# An antibody against the FZ domain of atrial natriuretic peptide-converting enzyme

On the FZ domain of human atrial natriuretic peptide-converting enzyme, this antibody Fv covered a surface of short helices and loops, where aliphatic and aromatic side chains lay among charged ones.

Target sequence: RNTSACMNITHSQCQMLPYHATLTPLLSVVRNMEMEKFLKFFTYLHRLSCYQHIMLFGCTLAFPECIIDGDDSHGLLPCRSFCEAAKEGCESVLGMVNYSWPDFLRCSQFRNQTESSNVSRICFSP

Starting antibody: VH: QVQLVQSGAEVKKPGASVKVSCKASGYTFTGYIIHWVRQAPGQGLEWIGYIEAGFGFTYYNQKFKNRVTMTRDTSTSTAYMELSRLRSEDTAVYYCARSKMSDYPDSFYFDIWGQGTTLTVSS VL: DIQMTQSPSSLSASVGDRVTITCKASQSLSIQGINYLNWYQQKPGKAPKLLIYAASRLQSGVPSRFSGSGSGTDFTLTISPVQAEDFATYYCQQDYGSPFTFGAGTKLELK

The two are predicted to dock like this:
């Protein structure tokens, strides 16, 4: 009933997500990319097998978990440690084609669990 | 010093195409997004689209989607915008602009702009 | 598309004055307390220059006489005190969602 209420995840490529409710992407870059192109990037890395959860990572950015808190709702971004694991796994494969980990995926933009002393969950991790 | 330097003025006839270049220097080109924005004489600013310089992801204003192509050459740190099927309404100054993604919360603000390229479309 | 309405379209001021420019979005520009609204200054014949991002954050190298405020749909740029070099056109711009749209501009003129 809140105007920022959760919505269902509609994209078939992200059915592995352990939740069913999402909201608009929190990151401006993700919100303003074509979803098919955004997800294809992660599908490419998944096929190269550089990190077992790389598709999950991409899907949590495309479809943030929507948490209902009373009359309000908010979304979760992936944890910094999740981003760092994805980067560590896939950065060398990207380096083979003369690329680095994309700046729009900078892990410093994500929160650590240690910042959650008064909140049960502030970020998503596998 | 960080800068974006654009190609020179263009005069075209309706129906033609134009390709404007935007050369970056003083920073790591592949770490940023290049936007294209135009300004018709005496008018405000209109966003055309962007290209992410590292991987070449593009996103276009729907108004231009079928007429615009954005590319880049990472070896020369240069972004390009090509606009086809030109009309007199396309007469404007075309700017390239860089956005840097900050840590969350992110935003698409344009911190460095090219000097502009004047396009005149007349019969 | 998100429409951005600026007011006034022009105003006159003297050096030393306090000037307020407003910008209204056709929908909220906020996600979890973050406001996706930027302000630019443009002088004739020159490219725009970023002043304020995320509604209230001052860009590096911009004098502190410029400030931004507001949230949701209503935003304000304040210049106090106005200096001789501030006579220019000012634009708001939303980066909440594509197409990124600008206000029509506010021309600040010397009185």

Residues are numbered sequentially along each chain, with HC and LC marking the antibody's heavy and light chains. At the start, CDR-H2 covered target Met33, Phe41 and Tyr99, CDR-H3 spanned target Leu26 to Val29 and reached Arg106, and the light chain met target Arg31, Asn32 and His74. All structures and binding changes here are computed predictions, not laboratory observations.

## 1. HC Asp106→Gln

The substitution HC Asp106→Gln ranked worse than the starting design. In CDR-H3, aspartate had hydrogen-bonded to the backbone of target Ser28 and Val29. Glutamine lost the Val29 bond and reached toward target Phe104 and Gln109, suggesting that it was too long for this site.

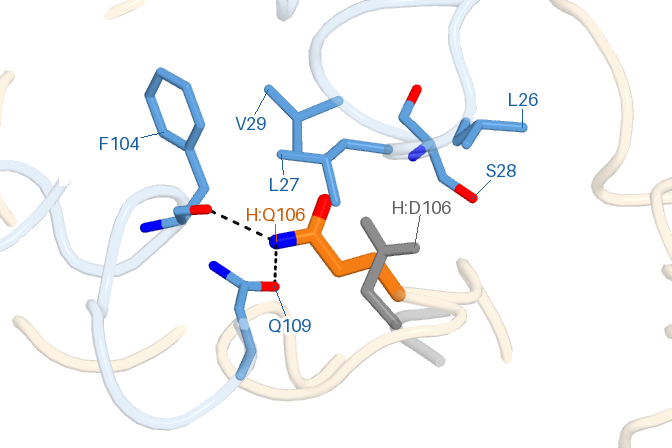
HC Asp106→Gln near target Ser28, Val29, Phe104 and Gln109, with the old side chain gray, the new one orange and target residues blue. These views use one predicted model apiece and draw its polar contacts as dashes; the discussion ignores those that don't recur across predictions.

## 2. HC Phe55→Trp and LC Tyr36→Glu

Together, HC Phe55→Trp and LC Tyr36→Glu left predicted binding about the same. Tryptophan kept the CDR-H2 contacts around target Phe41 and Tyr99 and bonded to the Ser100 backbone, while glutamate in CDR-L1 formed a salt bridge with target Arg31. Lost packing by HC Asp106 may have offset these gains. Neither substitution was kept.

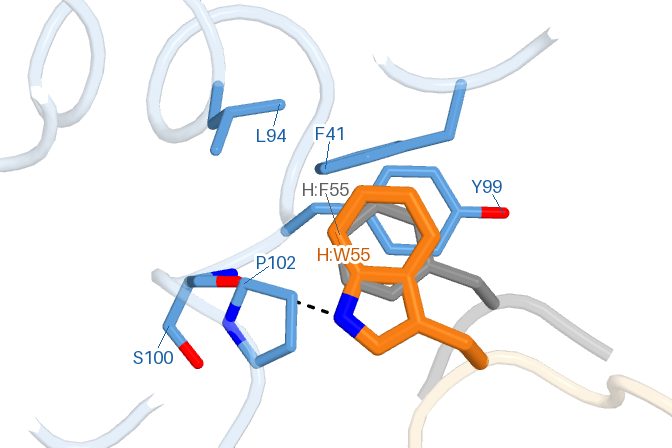
HC Phe55→Trp among target Phe41, Leu94, Tyr99, Ser100 and Pro102.

## 3. HC Phe57→Leu

HC Phe57→Leu probably ranked worse, and the starting design remained the current lead. Leucine still touched target Met33 and Phe104 but no longer met Phe41, so this CDR-H2 position may benefit from an aromatic ring's reach.

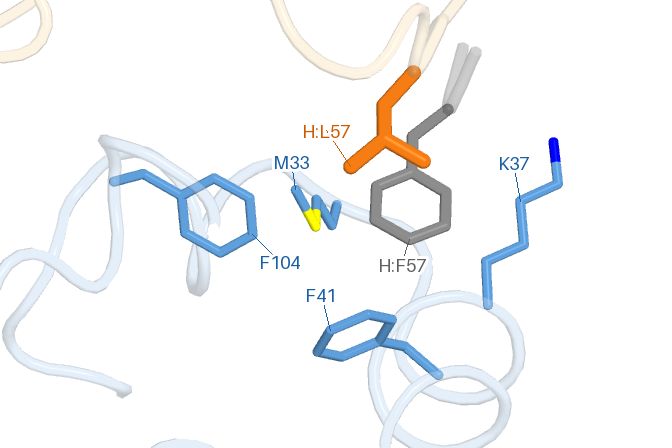
HC Phe57→Leu beside target Met33, Lys37, Phe41 and Phe104.

## 4. LC Gln32→Asn and LC Gly97→Asp

Combining LC Gln32→Asn with LC Gly97→Asp was predicted to boost binding, and this variant became the current lead. In CDR-L1, asparagine preserved contacts with target Leu26, His74 and the Gly75 backbone. In CDR-L3, where glycine had only grazed target Asn32, aspartate formed a salt bridge with target Arg31. This comparison could not apportion the credit.

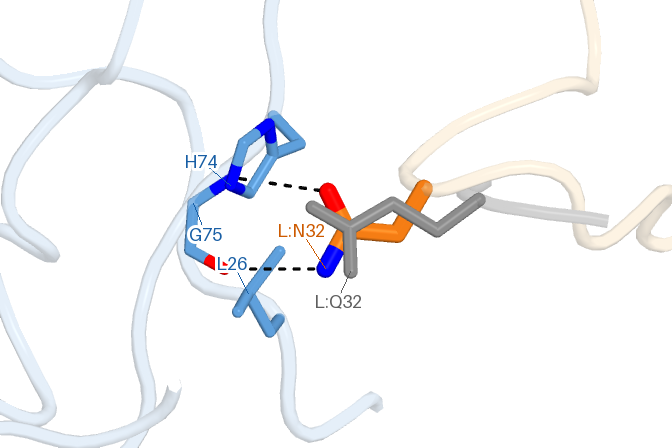
LC Gln32→Asn beside target Leu26, His74 and Gly75.

## 5. LC Asn32→Gln

The reversal LC Asn32→Gln ranked worse, so asparagine stayed. Because LC Asp97 was unchanged, this showed that the shorter amide mattered in its own right. Both amides touched target Leu26 and His74 and bonded to the Gly75 backbone, so local contacts explained little, although the salt bridge from HC Asp103 to target Arg106 disappeared.

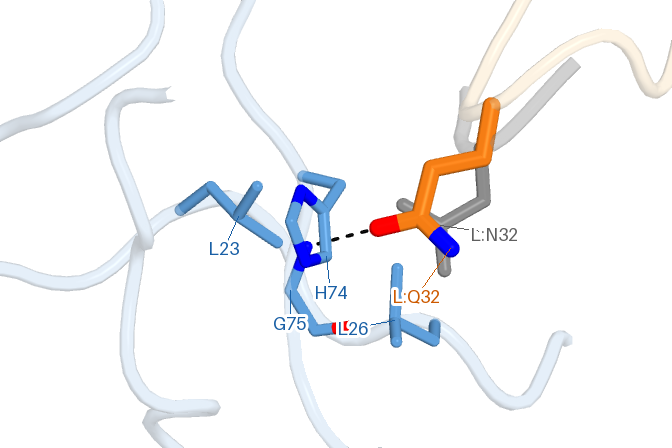
LC Asn32→Gln near target Leu23, Leu26, His74 and Gly75.

## 6. HC Asp106→Thr

With HC Asp106→Thr, predicted binding was far stronger, and the substitution was carried forward. Threonine gave up aspartate's hydrogen bonds to target Ser28 and Val29 and rested against target Leu27 and Gln109. Meanwhile, CDR-H1 gained contacts with target Asn98 and Asp103. Since glutamine had also removed the charge yet ranked worse, threonine's compact, branched shape may have let the interface settle differently.

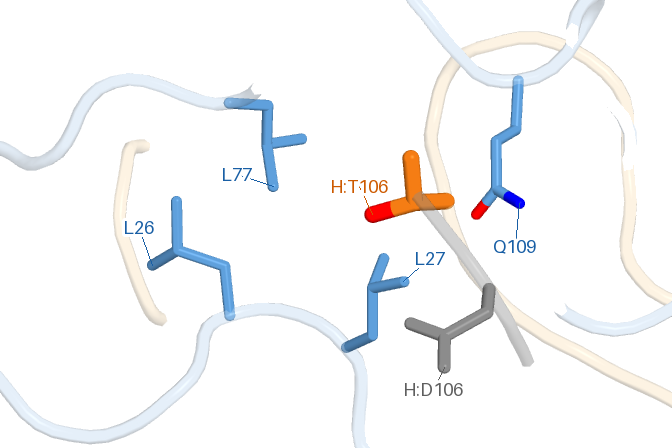
HC Asp106→Thr near target Leu27 and Gln109, with the old binder laid onto the new pose.

## 7. HC Phe110→Gly

HC Phe110→Gly was predicted to diminish binding and was dropped. Neither residue made steady contact with the target, so the effect was presumably indirect. Replacing a large ring with flexible glycine may have removed support from the base of CDR-H3.

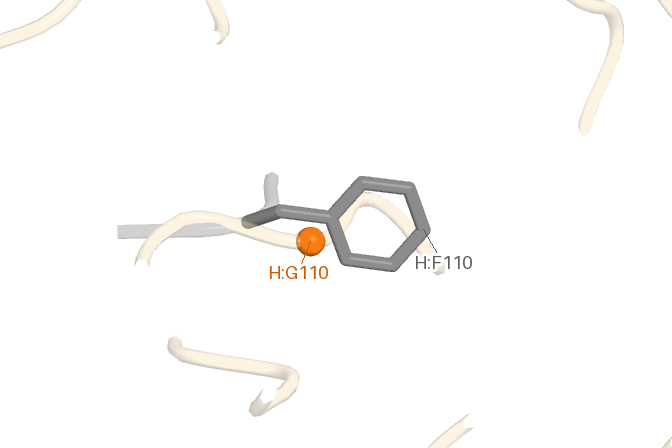
HC Phe110→Gly, with no target residue close enough to be drawn.

## 8. HC Glu52→Phe and LC Asp95→Glu

The variant carrying HC Glu52→Phe and LC Asp95→Glu ranked far worse and was set aside. In CDR-H2, phenylalanine lay against target Val29, Met33 and Phe104, where glutamate had made little contact. In CDR-L3, the longer acid lost a hydrogen bond from its backbone to target Ser28. Either substitution, or their combination, could have caused the decline.

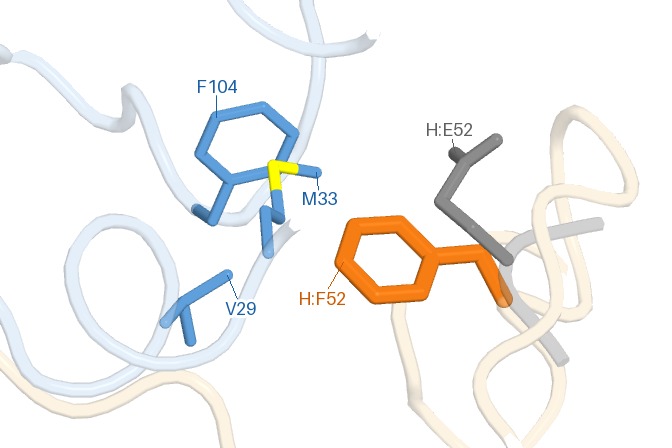
HC Glu52→Phe beside target Val29, Met33 and Phe104.

## 9. HC Met101→Asn

HC Met101→Asn was expected to give a weaker binder and was not kept. Methionine in CDR-H3 had touched target Asp103, Phe104, Arg106 and Gln109, with its backbone bonding to Asp103 and Arg106. Asparagine retained only the packing against Asp103 and Phe104, and the pose shifted. A short polar amide apparently could not replace the long nonpolar chain.

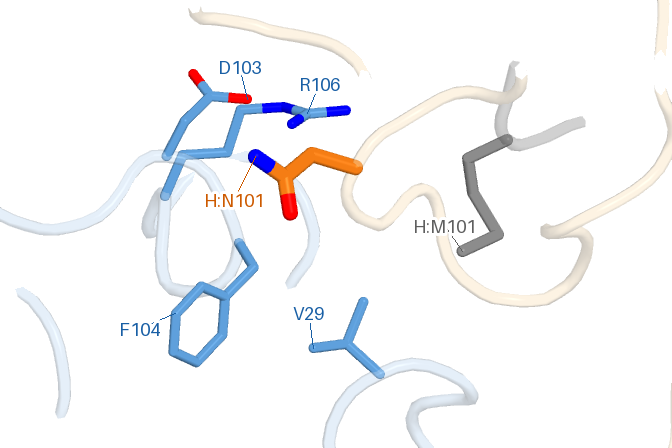
HC Met101→Asn near target Asp103, Phe104 and Arg106, with the old binder superimposed on the new pose.

## 10. LC Ile31→Ser

Predicted binding was far weaker after LC Ile31→Ser, so isoleucine remained. It had made a hydrophobic contact from CDR-L1 to target Leu26, which small, polar serine would presumably replace poorly. The variant could not be placed reliably on the target, leaving that explanation tentative.

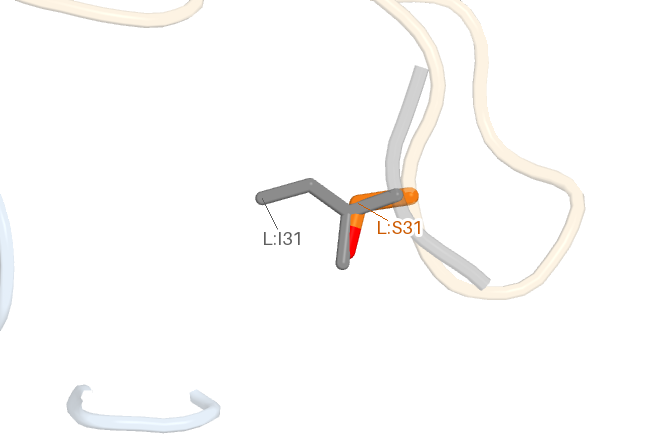
LC Ile31→Ser, with the old binder laid onto the new pose and no target residue near enough to draw.

## 11. HC Met101→Val and LC Ser98→Tyr

Pairing HC Met101→Val with LC Ser98→Tyr ranked far worse, and both were discarded. Valine may have lacked methionine's reach, or tyrosine may have crowded target Asn32, to which the CDR-L3 serine had hydrogen-bonded. No dependable structure emerged to support either idea.

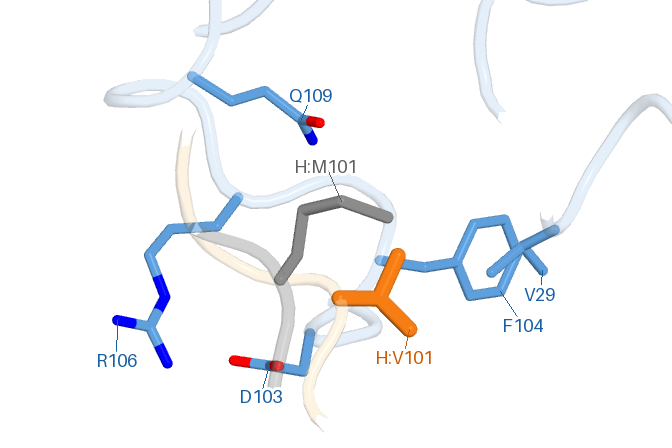
HC Met101→Val near target Val29, Asp103, Phe104, Arg106 and Gln109.

## 12. HC Gly31→Ser and LC Asn32→Glu

HC Gly31→Ser with LC Asn32→Glu was predicted to diminish binding greatly, and neither was retained. The CDR-H1 glycine had bonded backbone to backbone with target Asp103, and the asparagine had bonded to the backbone of target Gly75. Added bulk or charge might have disturbed these close approaches, but the new pose was too uncertain to tell.

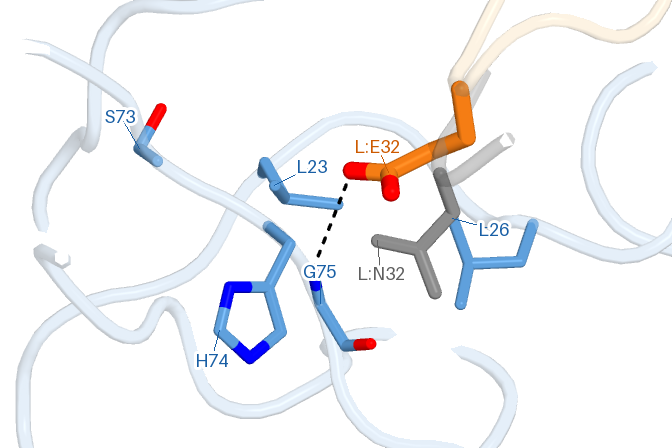
LC Asn32→Glu near target Leu26, His74 and Gly75.

## 13. HC Lys100→Arg

HC Lys100→Arg ranked far worse, leaving the current lead unchanged. This CDR-H3 lysine already sat near the positive charge of target Arg106. A bulkier cation may have aggravated that encounter, though no trustworthy pose was available to check.

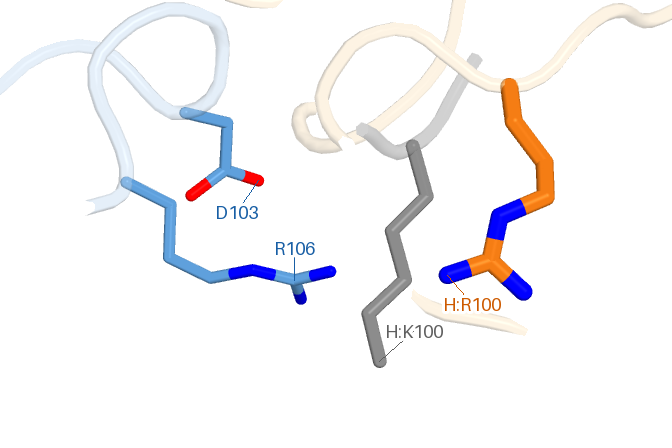
HC Lys100→Arg beside target Asp103 and Arg106.

## 14. HC Phe108→Gln

The HC Phe108→Gln variant was expected to be a stronger binder and became the current lead. Phenylalanine in CDR-H3 had leaned on target Val29. Glutamine kept that contact while also touching and hydrogen-bonding to target Ser28, suggesting that an amide better suited this partly polar spot.

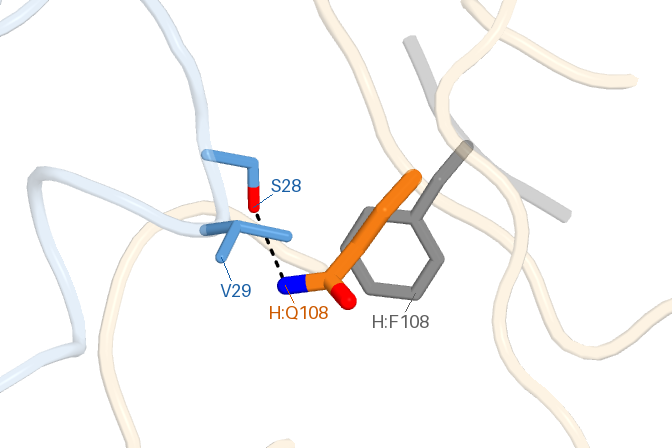
HC Phe108→Gln beside target Ser28 and Val29.

## 15. LC Ser98→Asn

LC Ser98→Asn made little difference to predicted binding, and serine stayed. Serine had bonded to target Asn32 through its backbone, whereas asparagine used its side chain and added packing. LC Tyr96 lost its bond to the same residue, perhaps cancelling the gain.

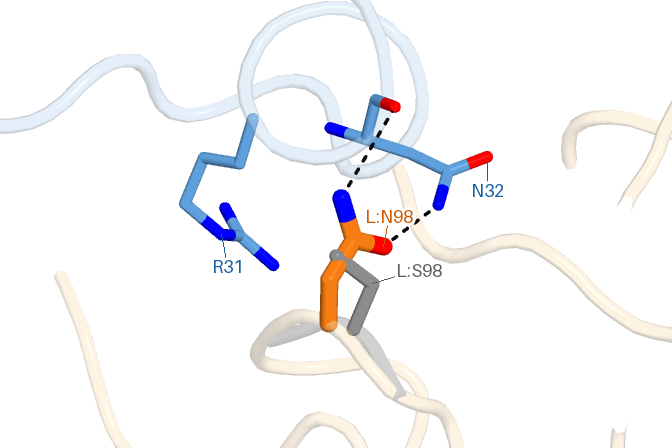
LC Ser98→Asn beside target Arg31 and Asn32.

## 16. HC Glu52→Phe

On its own, HC Glu52→Phe ranked slightly better and was kept. Glutamate had lacked steady target contact, whereas the ring met target Pro102 and Phe104, plausibly a better match for that nonpolar patch. This cast suspicion on LC Asp95→Glu in variant 8, although HC position 108 had also changed since then.

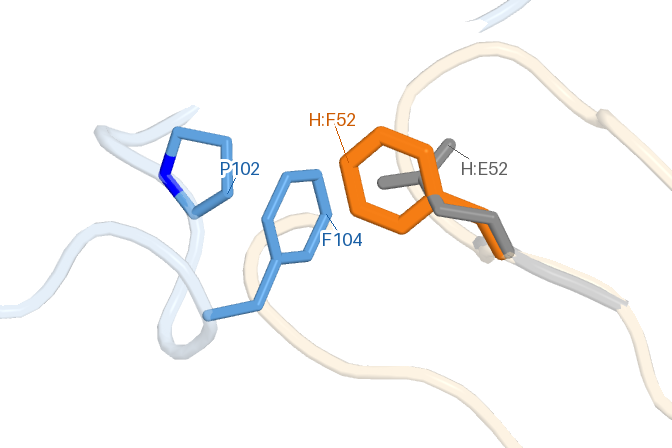
HC Glu52→Phe beside target Pro102 and Phe104.

## The resulting design

Variant 16 was the best overall and ranked far better than the start. It carried HC Glu52→Phe, HC Asp106→Thr, HC Phe108→Gln, LC Gln32→Asn and LC Gly97→Asp, and its interface was predicted with confidence.

Final antibody: VH: QVQLVQSGAEVKKPGASVKVSCKASGYTFTGYIIHWVRQAPGQGLEWIGYIFAGFGFTYYNQKFKNRVTMTRDTSTSTAYMELSRLRSEDTAVYYCARSKMSDYPTSQYFDIWGQGTTLTVSS VL: DIQMTQSPSSLSASVGDRVTITCKASQSLSINGINYLNWYQQKPGKAPKLLIYAASRLQSGVPSRFSGSGSGTDFTLTISPVQAEDFATYYCQQDYDSPFTFGAGTKLELK

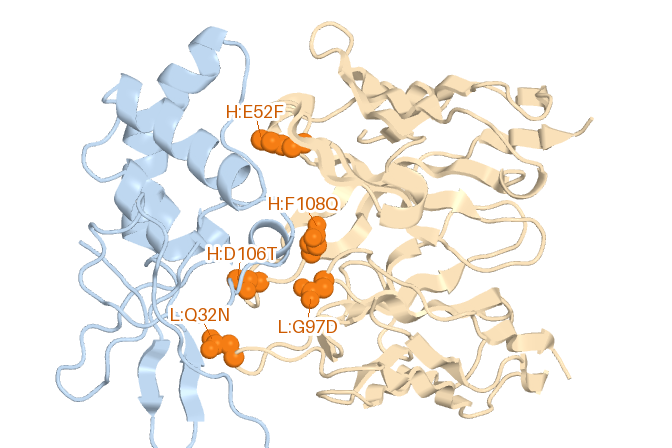
The whole final complex, with the target pale blue, the binder pale orange and side chains that differ from the start as orange spheres.

## What this target wants from a binder

The predictions favored aromatic rings at HC 52, 55 and probably 57, covering target Met33, Phe41, Tyr99 and Phe104. They also favored nonpolar side chains at HC Met101, against target Val29 and Phe104, and at LC Ile31, against target Leu26.

Among polar residues, they preferred compact threonine at HC 106, glutamine at HC 108 beside target Ser28, and asparagine at LC 32 beside target Gly75. Acids at HC 103 and LC 97 paired with target Arg106 and Arg31, respectively, though neither was tested alone.

The predictions argued against glutamine at HC 106 or LC 32, arginine at HC 100, small polar replacements for HC Met101 or LC Ile31, and glycine in place of HC Phe110. Substitutions at HC Gly31 and LC Asp95, whose backbones bonded to the target, also warranted caution, although they were tried only in pairs.